# Fitting a minibinder to the loops of L-fucose mutarotase

A tyrosine on a loop of L-fucose mutarotase offers a binder a broad aromatic ring to settle against. Acidic residues lie along the same loop, and a second stretch of this target presents a phenylalanine followed by polar side chains and accessible backbone.

The target sequence is: MLKGIHPALSPELLKTLAEMGHGDEIVLADAHFPAHSLHKNVIRADGISIDILLEAITPLFEFDAYVDAPLLMMKAVEGDSLDPNVETRYLNAIESAVGFTPNLTCLERFDFYTRAKQAYAVVVSGEIAKYGNIIIKKGVTPIL

The starting minibinder, 64 residues long, is: PDYAARSRELLARHPDSERGRRYYEFIQRAARYGRFAEDREAVQEGLRRALEQMRRVIEEEAAQ

Co-folded model of the target and the binder:
Amino acid sequence: MLKGIHPALSPELLKTLAEMGHGDEIVLADAHFPAHSLHKNVIRADGISIDILLEAITPLFEFDAYVDAPLLMMKAVEGDSLDPNVETRYLNAIESAVGFTPNLTCLERFDFYTRAKQAYAVVVSGEIAKYGNIIIKKGVTPIL
Amino acid sequence: PDYAARSRELLARHPDSERGRRYYEFIQRAARYGRFAEDREAVQEGLRRALEQMRRVIEEEAAQ
Repeated sequence: MLKGIHPALSPELLKTLAEMGHGDEIVLADAHFPAHSLHKNVIRADGISIDILLEAITPLFEFDAYVDAPLLMMKAVEGDSLDPNVETRYLNAIESAVGFTPNLTCLERFDFYTRAKQAYAVVVSGEIAKYGNIIIKKGVTPIL
Repeated sequence: PDYAARSRELLARHPDSERGRRYYEFIQRAARYGRFAEDREAVQEGLRRALEQMRRVIEEEAAQ
């Protein structure tokens, strides 16, 4: 355990976040997401909810400024409903951690899965919310 | 529209807003680096959305 590093961040996840370059994306997947079927680089964070992972990651993670929204979530499919509190929970976790909320856009299911296949990694979480996946796009880390 | 300038003017009217300052910092960086972006319309939309959120959070603070 390192000073200033949230305990939800495994050594593998920390390494992955440091390896990611400008414009690389990481998926924080709910427990329903077929991560191992869709992606070859899967990091397991079983039992950790995505709001906790967001609180842990975002203080270390610069958000991409080259797009309209560095945060992507998934729309519910027809005949199903999305709990609006899931998005609110995630945005509140980010704001609590970094003091603002980056732009967020929702993608159709097919487009989300296509985008997730191209991500740098997929983190499987203990998040039980349906449609609870979020993609984060890494920006340029400022030099102080 | 010059969103970098608008965010500066907005923060100047609310200099003690910590949340407003965080949005301001993001907007300034996005405007600076966004001139190199392939999709300039995406950058402009991102700036517009961020400024709108900056105004909203400042208004929320003022309502306290």

None of these binders has been made or tested, so every structure and binding effect here is a prediction.

The binder meets the target with helix 2, helix 3 and the loop between them, spanning the target's tyrosine, Y66, and phenylalanine, F100. Each design makes one change to the current lead, which at first is the starting sequence.

## Along helix 2

Q: Binder F36, at the end of helix 2, only grazes target Y66. Does F36E strengthen or weaken the modelled complex?

A: It weakens it greatly, and the binder no longer settles into a reliable position. So faint an original contact hardly explains the loss, though a new negative charge may be unwelcome beside the target's acidic loop. F36 stays.

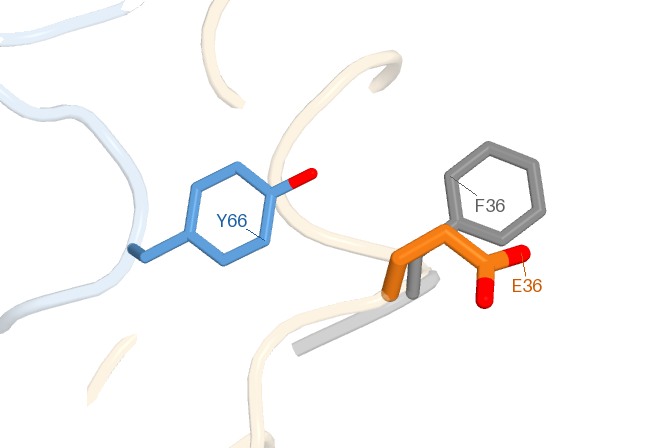
F36E near target Y66, overlaid on the earlier pose, with the old side chain gray, the new one orange and the target blue. Throughout, dashed lines are the polar contacts of just the one model drawn; the discussion ignores those that don't recur across predictions.

Q: Binder Q28, also on helix 2, has no lasting contact with the target. Does Q28M improve predicted binding?

A: No, it's roughly neutral. Methionine finds no partner either, which probably explains why exchanging polar for nonpolar matters so little. The change is not kept.

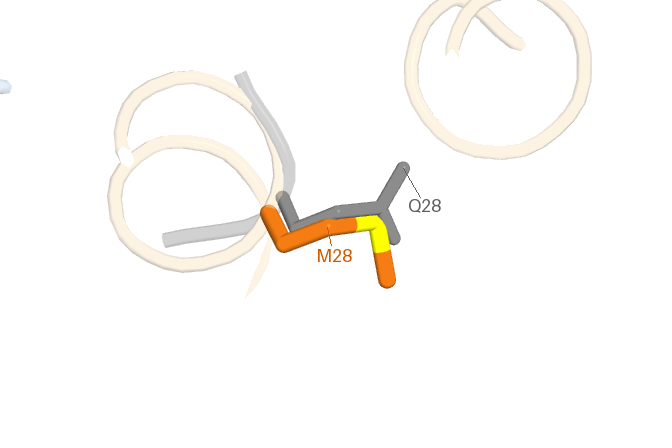
Q28M, with no target residue near enough to draw.

Q: Binder Y33 rests against target Y66 and shares a backbone hydrogen bond with it. What does Y33D do to binding?

A: Predicted binding becomes weaker, and the binder's placement turns uncertain. Aspartate replaces a large ring with a short, charged group, likely a poor match for an aromatic neighbor on an acidic loop. The tyrosine stays.

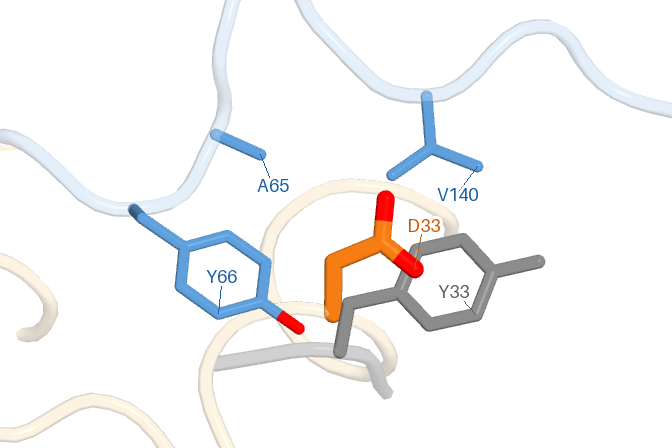
Y33D overlaid on the earlier pose, with target A65, Y66 and V140.

Q: Y33L puts leucine in place of that same ring against target Y66. Is this design expected to bind more or less tightly than the current lead?

A: About equally tightly. The backbone hydrogen bond survives, although packing against Y66 goes, as does binder F26's contact with target A65. Taken with the aspartate result, this suggests that hydrophobic bulk is enough here, with or without a ring. With no gain, Y33 remains.

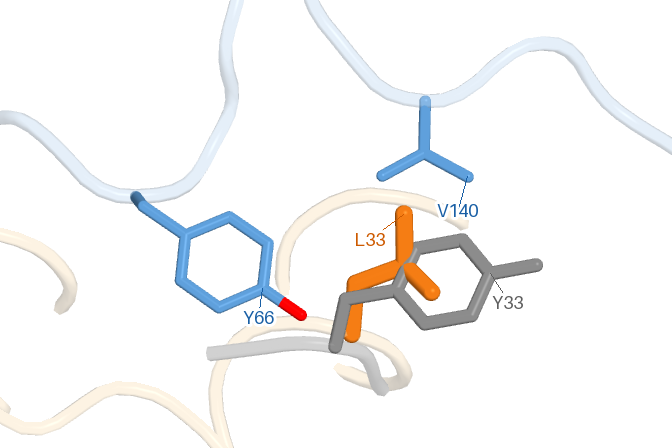
Y33L beside target Y66 and V140.

Q: Binder R19, early in helix 2, forms a salt bridge with target E95. Would R19N be preferred over the current lead?

A: No, the lead is predicted to bind far better. The variant has no dependable docking arrangement. Asparagine is shorter and neutral, so it probably removes a charge pair that secures this end of the helix.

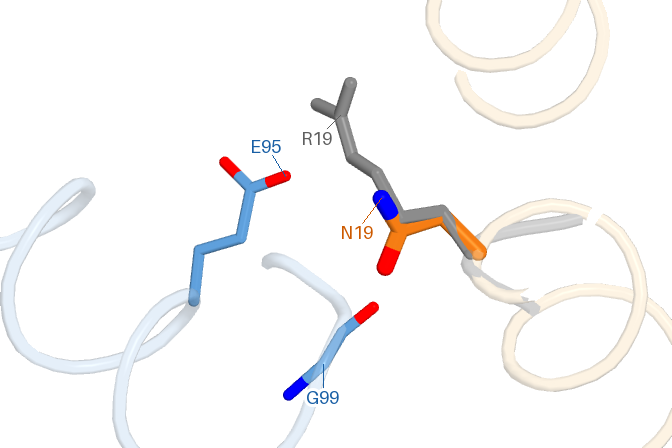
R19N overlaid on the earlier pose, with target E95 and G99.

## Around the target's F100 loop

Q: Binder Q53, on helix 3, just brushes target T101. In what direction, if any, does Q53K move predicted binding?

A: Upward. Lysine hydrogen bonds to the backbone of target T101 and P102, and to N103, while binder Y33 stops packing against target Y66. The long side chain seems to bring its charged amine within reach of the loop's carbonyl oxygens. Q53K joins the current lead.

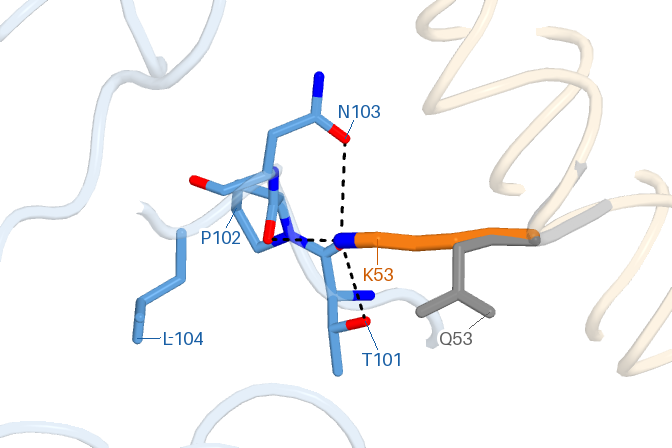
Q53K with target T101, P102, N103 and L104.

Q: Binder F26, midway along helix 2, lies against target A65 and F100. Does F26Y strengthen or weaken the modelled complex?

A: It strengthens it. The ring keeps its contact with F100 but leaves A65, and binder K53 loses its hydrogen bond to target N103. These contacts don't explain the gain, though a hydroxyl may suit the polar edge of the patch. F26Y is carried forward alongside Q53K.

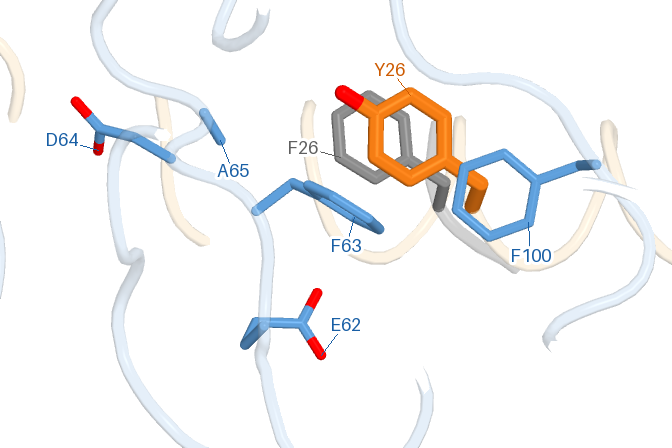
F26Y with target E62, F63, D64, A65 and F100.

Q: In the current lead, R49 on helix 3 forms a salt bridge with target D68, leans on N103, and hydrogen bonds to T105 and the L104 backbone. Does R49W improve predicted binding?

A: No, it makes it much worse, and no convincing bound arrangement emerges. A rigid, uncharged tryptophan presumably cannot stand in for arginine's flexible reach and fan of hydrogen bond donors. R49 stays.

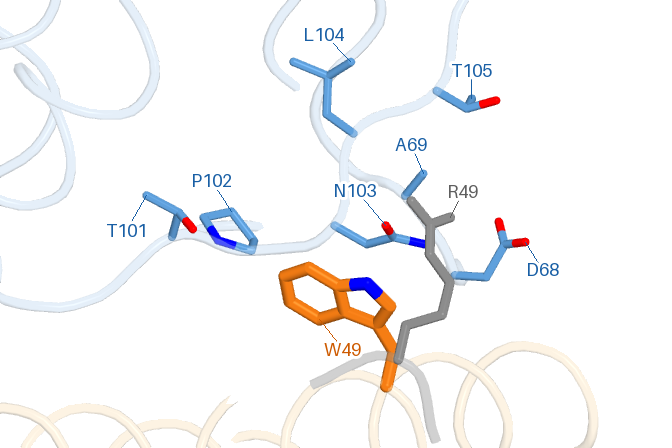
R49W among target D68, A69 and T101 through T105.

Q: Next door, binder A50 makes only glancing contact with target N103. What consequence does A50M have for binding?

A: Predicted binding becomes much stronger. Methionine nestles against target F100, P102 and N103, and binder K53 regains its hydrogen bond to N103. The flexible nonpolar chain likely fills space that alanine leaves empty, covering the phenylalanine and proline rings. The current lead now carries F26Y/A50M/Q53K.

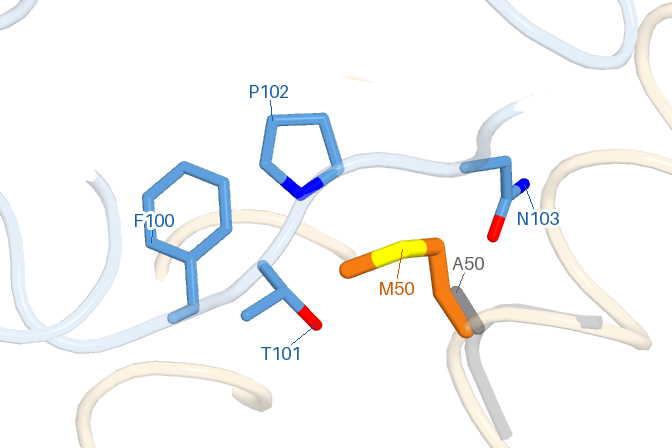
A50M with target F100, T101, P102 and N103.

## The turn beside target Y66, and helix 1

Q: Binder F36 still only skims target Y66. Should F36P bind more or less tightly than the current lead?

A: Far less tightly, by prediction. Proline does press against Y66, as does binder R35, and binder G34 gains a backbone hydrogen bond to it. But binder A37 loses Y66, and binder R49 loses its salt bridge to target D68. Proline probably distorts the end of the helix. Since glutamate also fares badly, phenylalanine may help shape this turn, and it is retained.

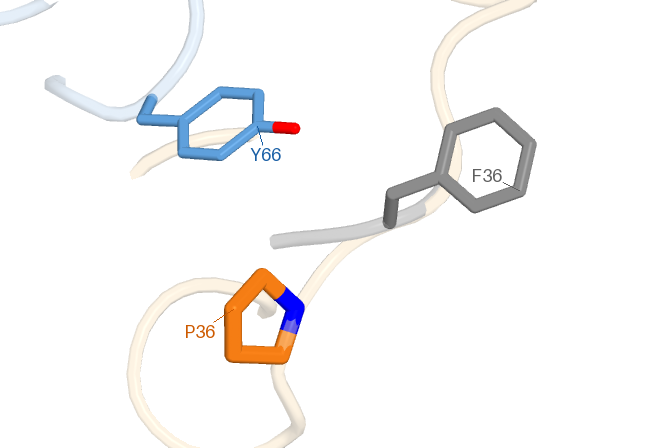
F36P beside target Y66, with the old binder overlaid on the new pose.

Q: Binder L11 sits on helix 1, without a persistent target contact. Would L11I be preferred for engaging the target?

A: No, neither design is predicted to bind better, so L11 stays. Isoleucine is chemically similar and likewise stays off the target. The salt bridge from binder R49 to target D68 disappears here too, a hint that losing it need not be costly by itself.

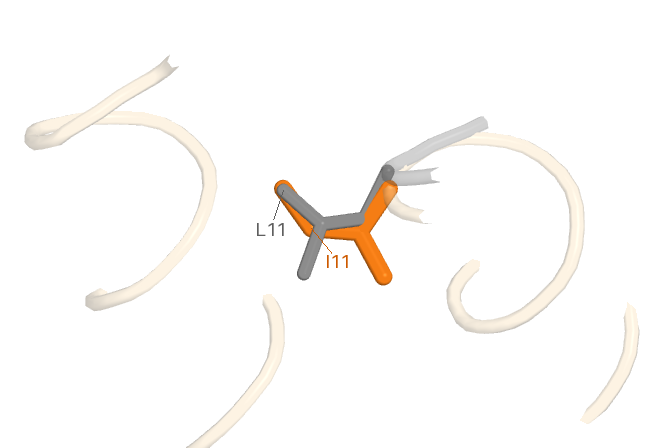
L11I, with no target residue close enough to show.

Q: Binder A37, in the loop between helices 2 and 3, tucks against target Y66. Which way, if any, does A37F move predicted binding?

A: Sharply downward. Phenylalanine touches both Y66 and target H22, while binder R49 loses its bridge to target D68. The ring may be too large for this close approach, shifting the binder even as it gains a contact. A37 stays.

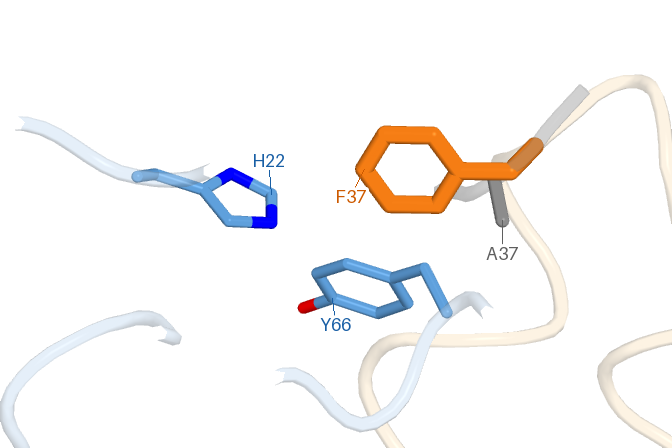
A37F with target H22 and Y66.

## Across both target loops

Q: With M50 now beside it, binder R49 pairs with target D68, lies along N103 and hydrogen bonds to the L104 backbone. Does R49W strengthen or weaken this version of the modelled complex?

A: It weakens it severely, again leaving the binder without a trustworthy placement. The added packing from M50 apparently cannot make up for arginine's polar contacts, and the change is dropped.

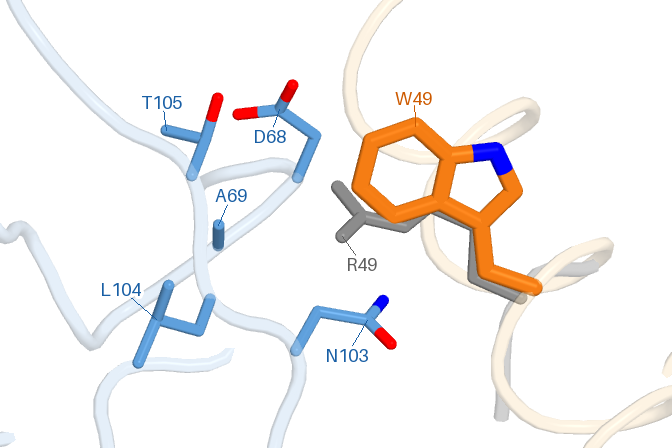
R49W with target D68, A69, N103, L104 and T105.

Q: Binder G34, late in helix 2, lightly touches target A65 and Y66. Does G34F improve predicted binding?

A: No, it makes it far worse. The new ring finds no stable target contact. Binder Y33 trades target V140 for Y66, binder R49 loses its bridge to target D68, and binder K53 loses a hydrogen bond to target T101. Such scattered effects suggest that the bulk disturbs how the binder sits. G34 stays.

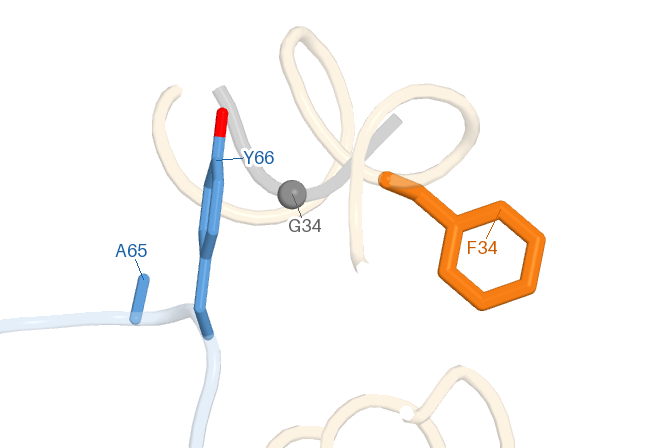
G34F near target A65 and Y66.

Q: R49I puts a branched hydrocarbon where the binder's arginine reaches target D68, N103 and L104. What does that do to binding?

A: Predicted binding becomes much weaker. Isoleucine keeps the contact with N103, but its side chain can form neither the salt bridge nor the hydrogen bond. With tryptophan also failing, the likely need is arginine's reach and polar chemistry together. R49 is kept.

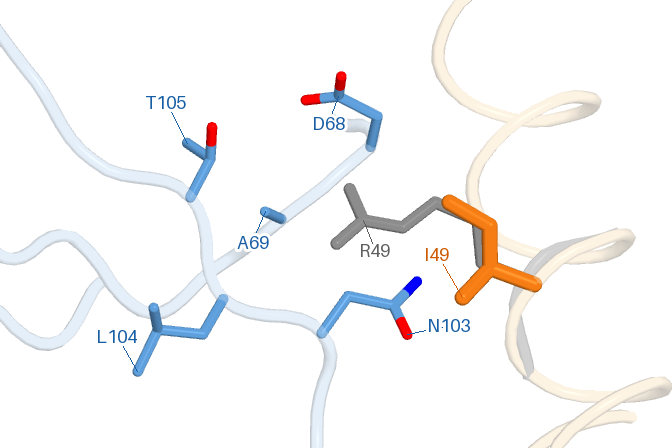
R49I with target D68, A69, N103, L104 and T105.

Q: Binder R22, on helix 2, lies over target G99. Is R22I expected to bind more or less tightly than the current lead?

A: Much less tightly, even though isoleucine touches both G99 and target F100. The contacts don't account for this. Arginine may contribute through its greater preference for helices, or through its charge near an acidic site. It remains in place.

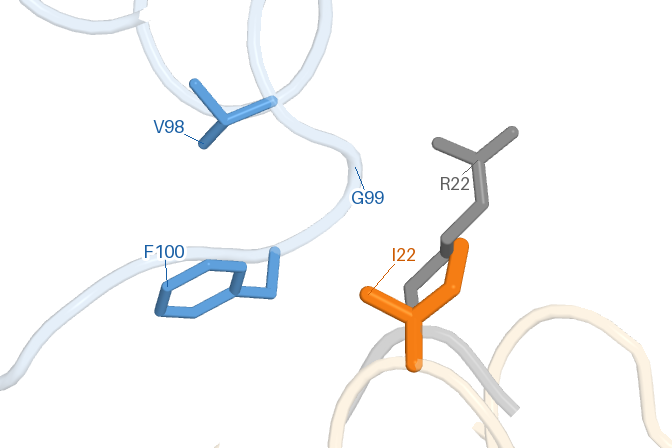
R22I with target V98, G99 and F100.

Q: A37L enlarges the binder's loop alanine that rests on target Y66. Would this design be preferred over the current lead?

A: No, the lead is predicted to bind better. Leucine still meets Y66, binder Y33 and F36 gain contacts with it, and binder A42 forms a backbone hydrogen bond with target D68, while binder R49 loses its bridge to D68. Leucine costs less than phenylalanine does here, which fits a spot with room for only a small side chain.

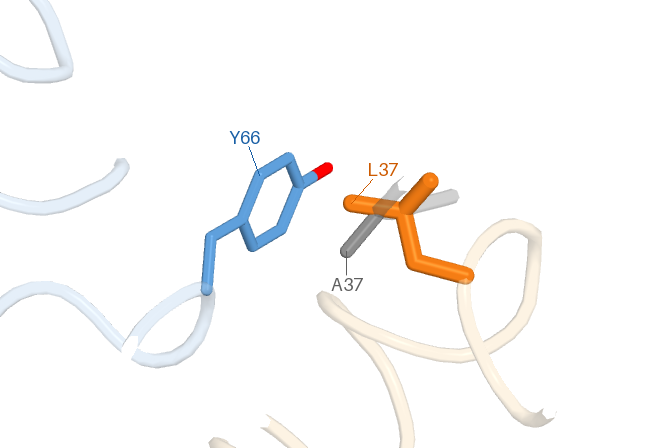
A37L beside target Y66.

## What this target wants from a binder

The best design is F26Y/A50M/Q53K, which has a confidently modelled interface and is predicted to bind far better than the start.

Its sequence is: PDYAARSRELLARHPDSERGRRYYEYIQRAARYGRFAEDREAVQEGLRRMLEKMRRVIEEEAAQ

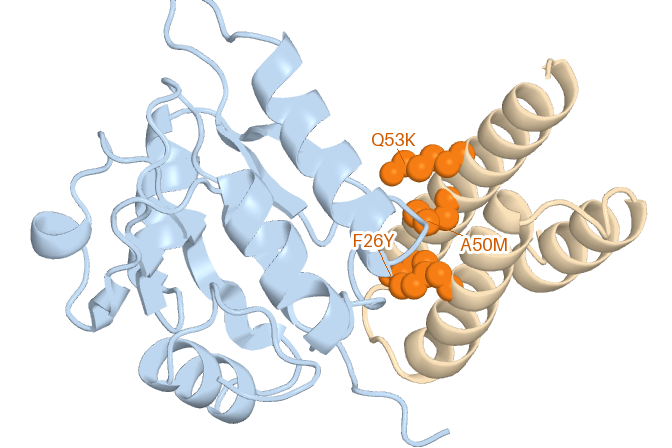
The whole final complex, with the target pale blue, the binder pale orange and the side chains that differ from the start as orange spheres.

The predictions favor a binder that serves both the nonpolar and polar parts of the target's F100 loop. On helix 3, that means a flexible hydrophobic side chain at 50, where methionine covers target F100 and P102, and a long hydrogen bond donor at 53, where lysine reaches the backbone. From helix 2, Y23 and Y26 also meet target F100, with tyrosine preferred over phenylalanine at 26.

They also favor keeping the binder's arginines at 19, opposite target E95, at 22, over target G99, and at 49, between target D68 and L104. Every uncharged replacement tried at these positions carries a large predicted cost.

Around target Y66, the models prefer the binder's turn as it starts: small residues at 34 and 37, phenylalanine at 36, and tyrosine at 33, where leucine does about as well. They argue against acids at 33 or 36, proline at 36, and extra bulk at 34 or 37, even when a change brings new contacts.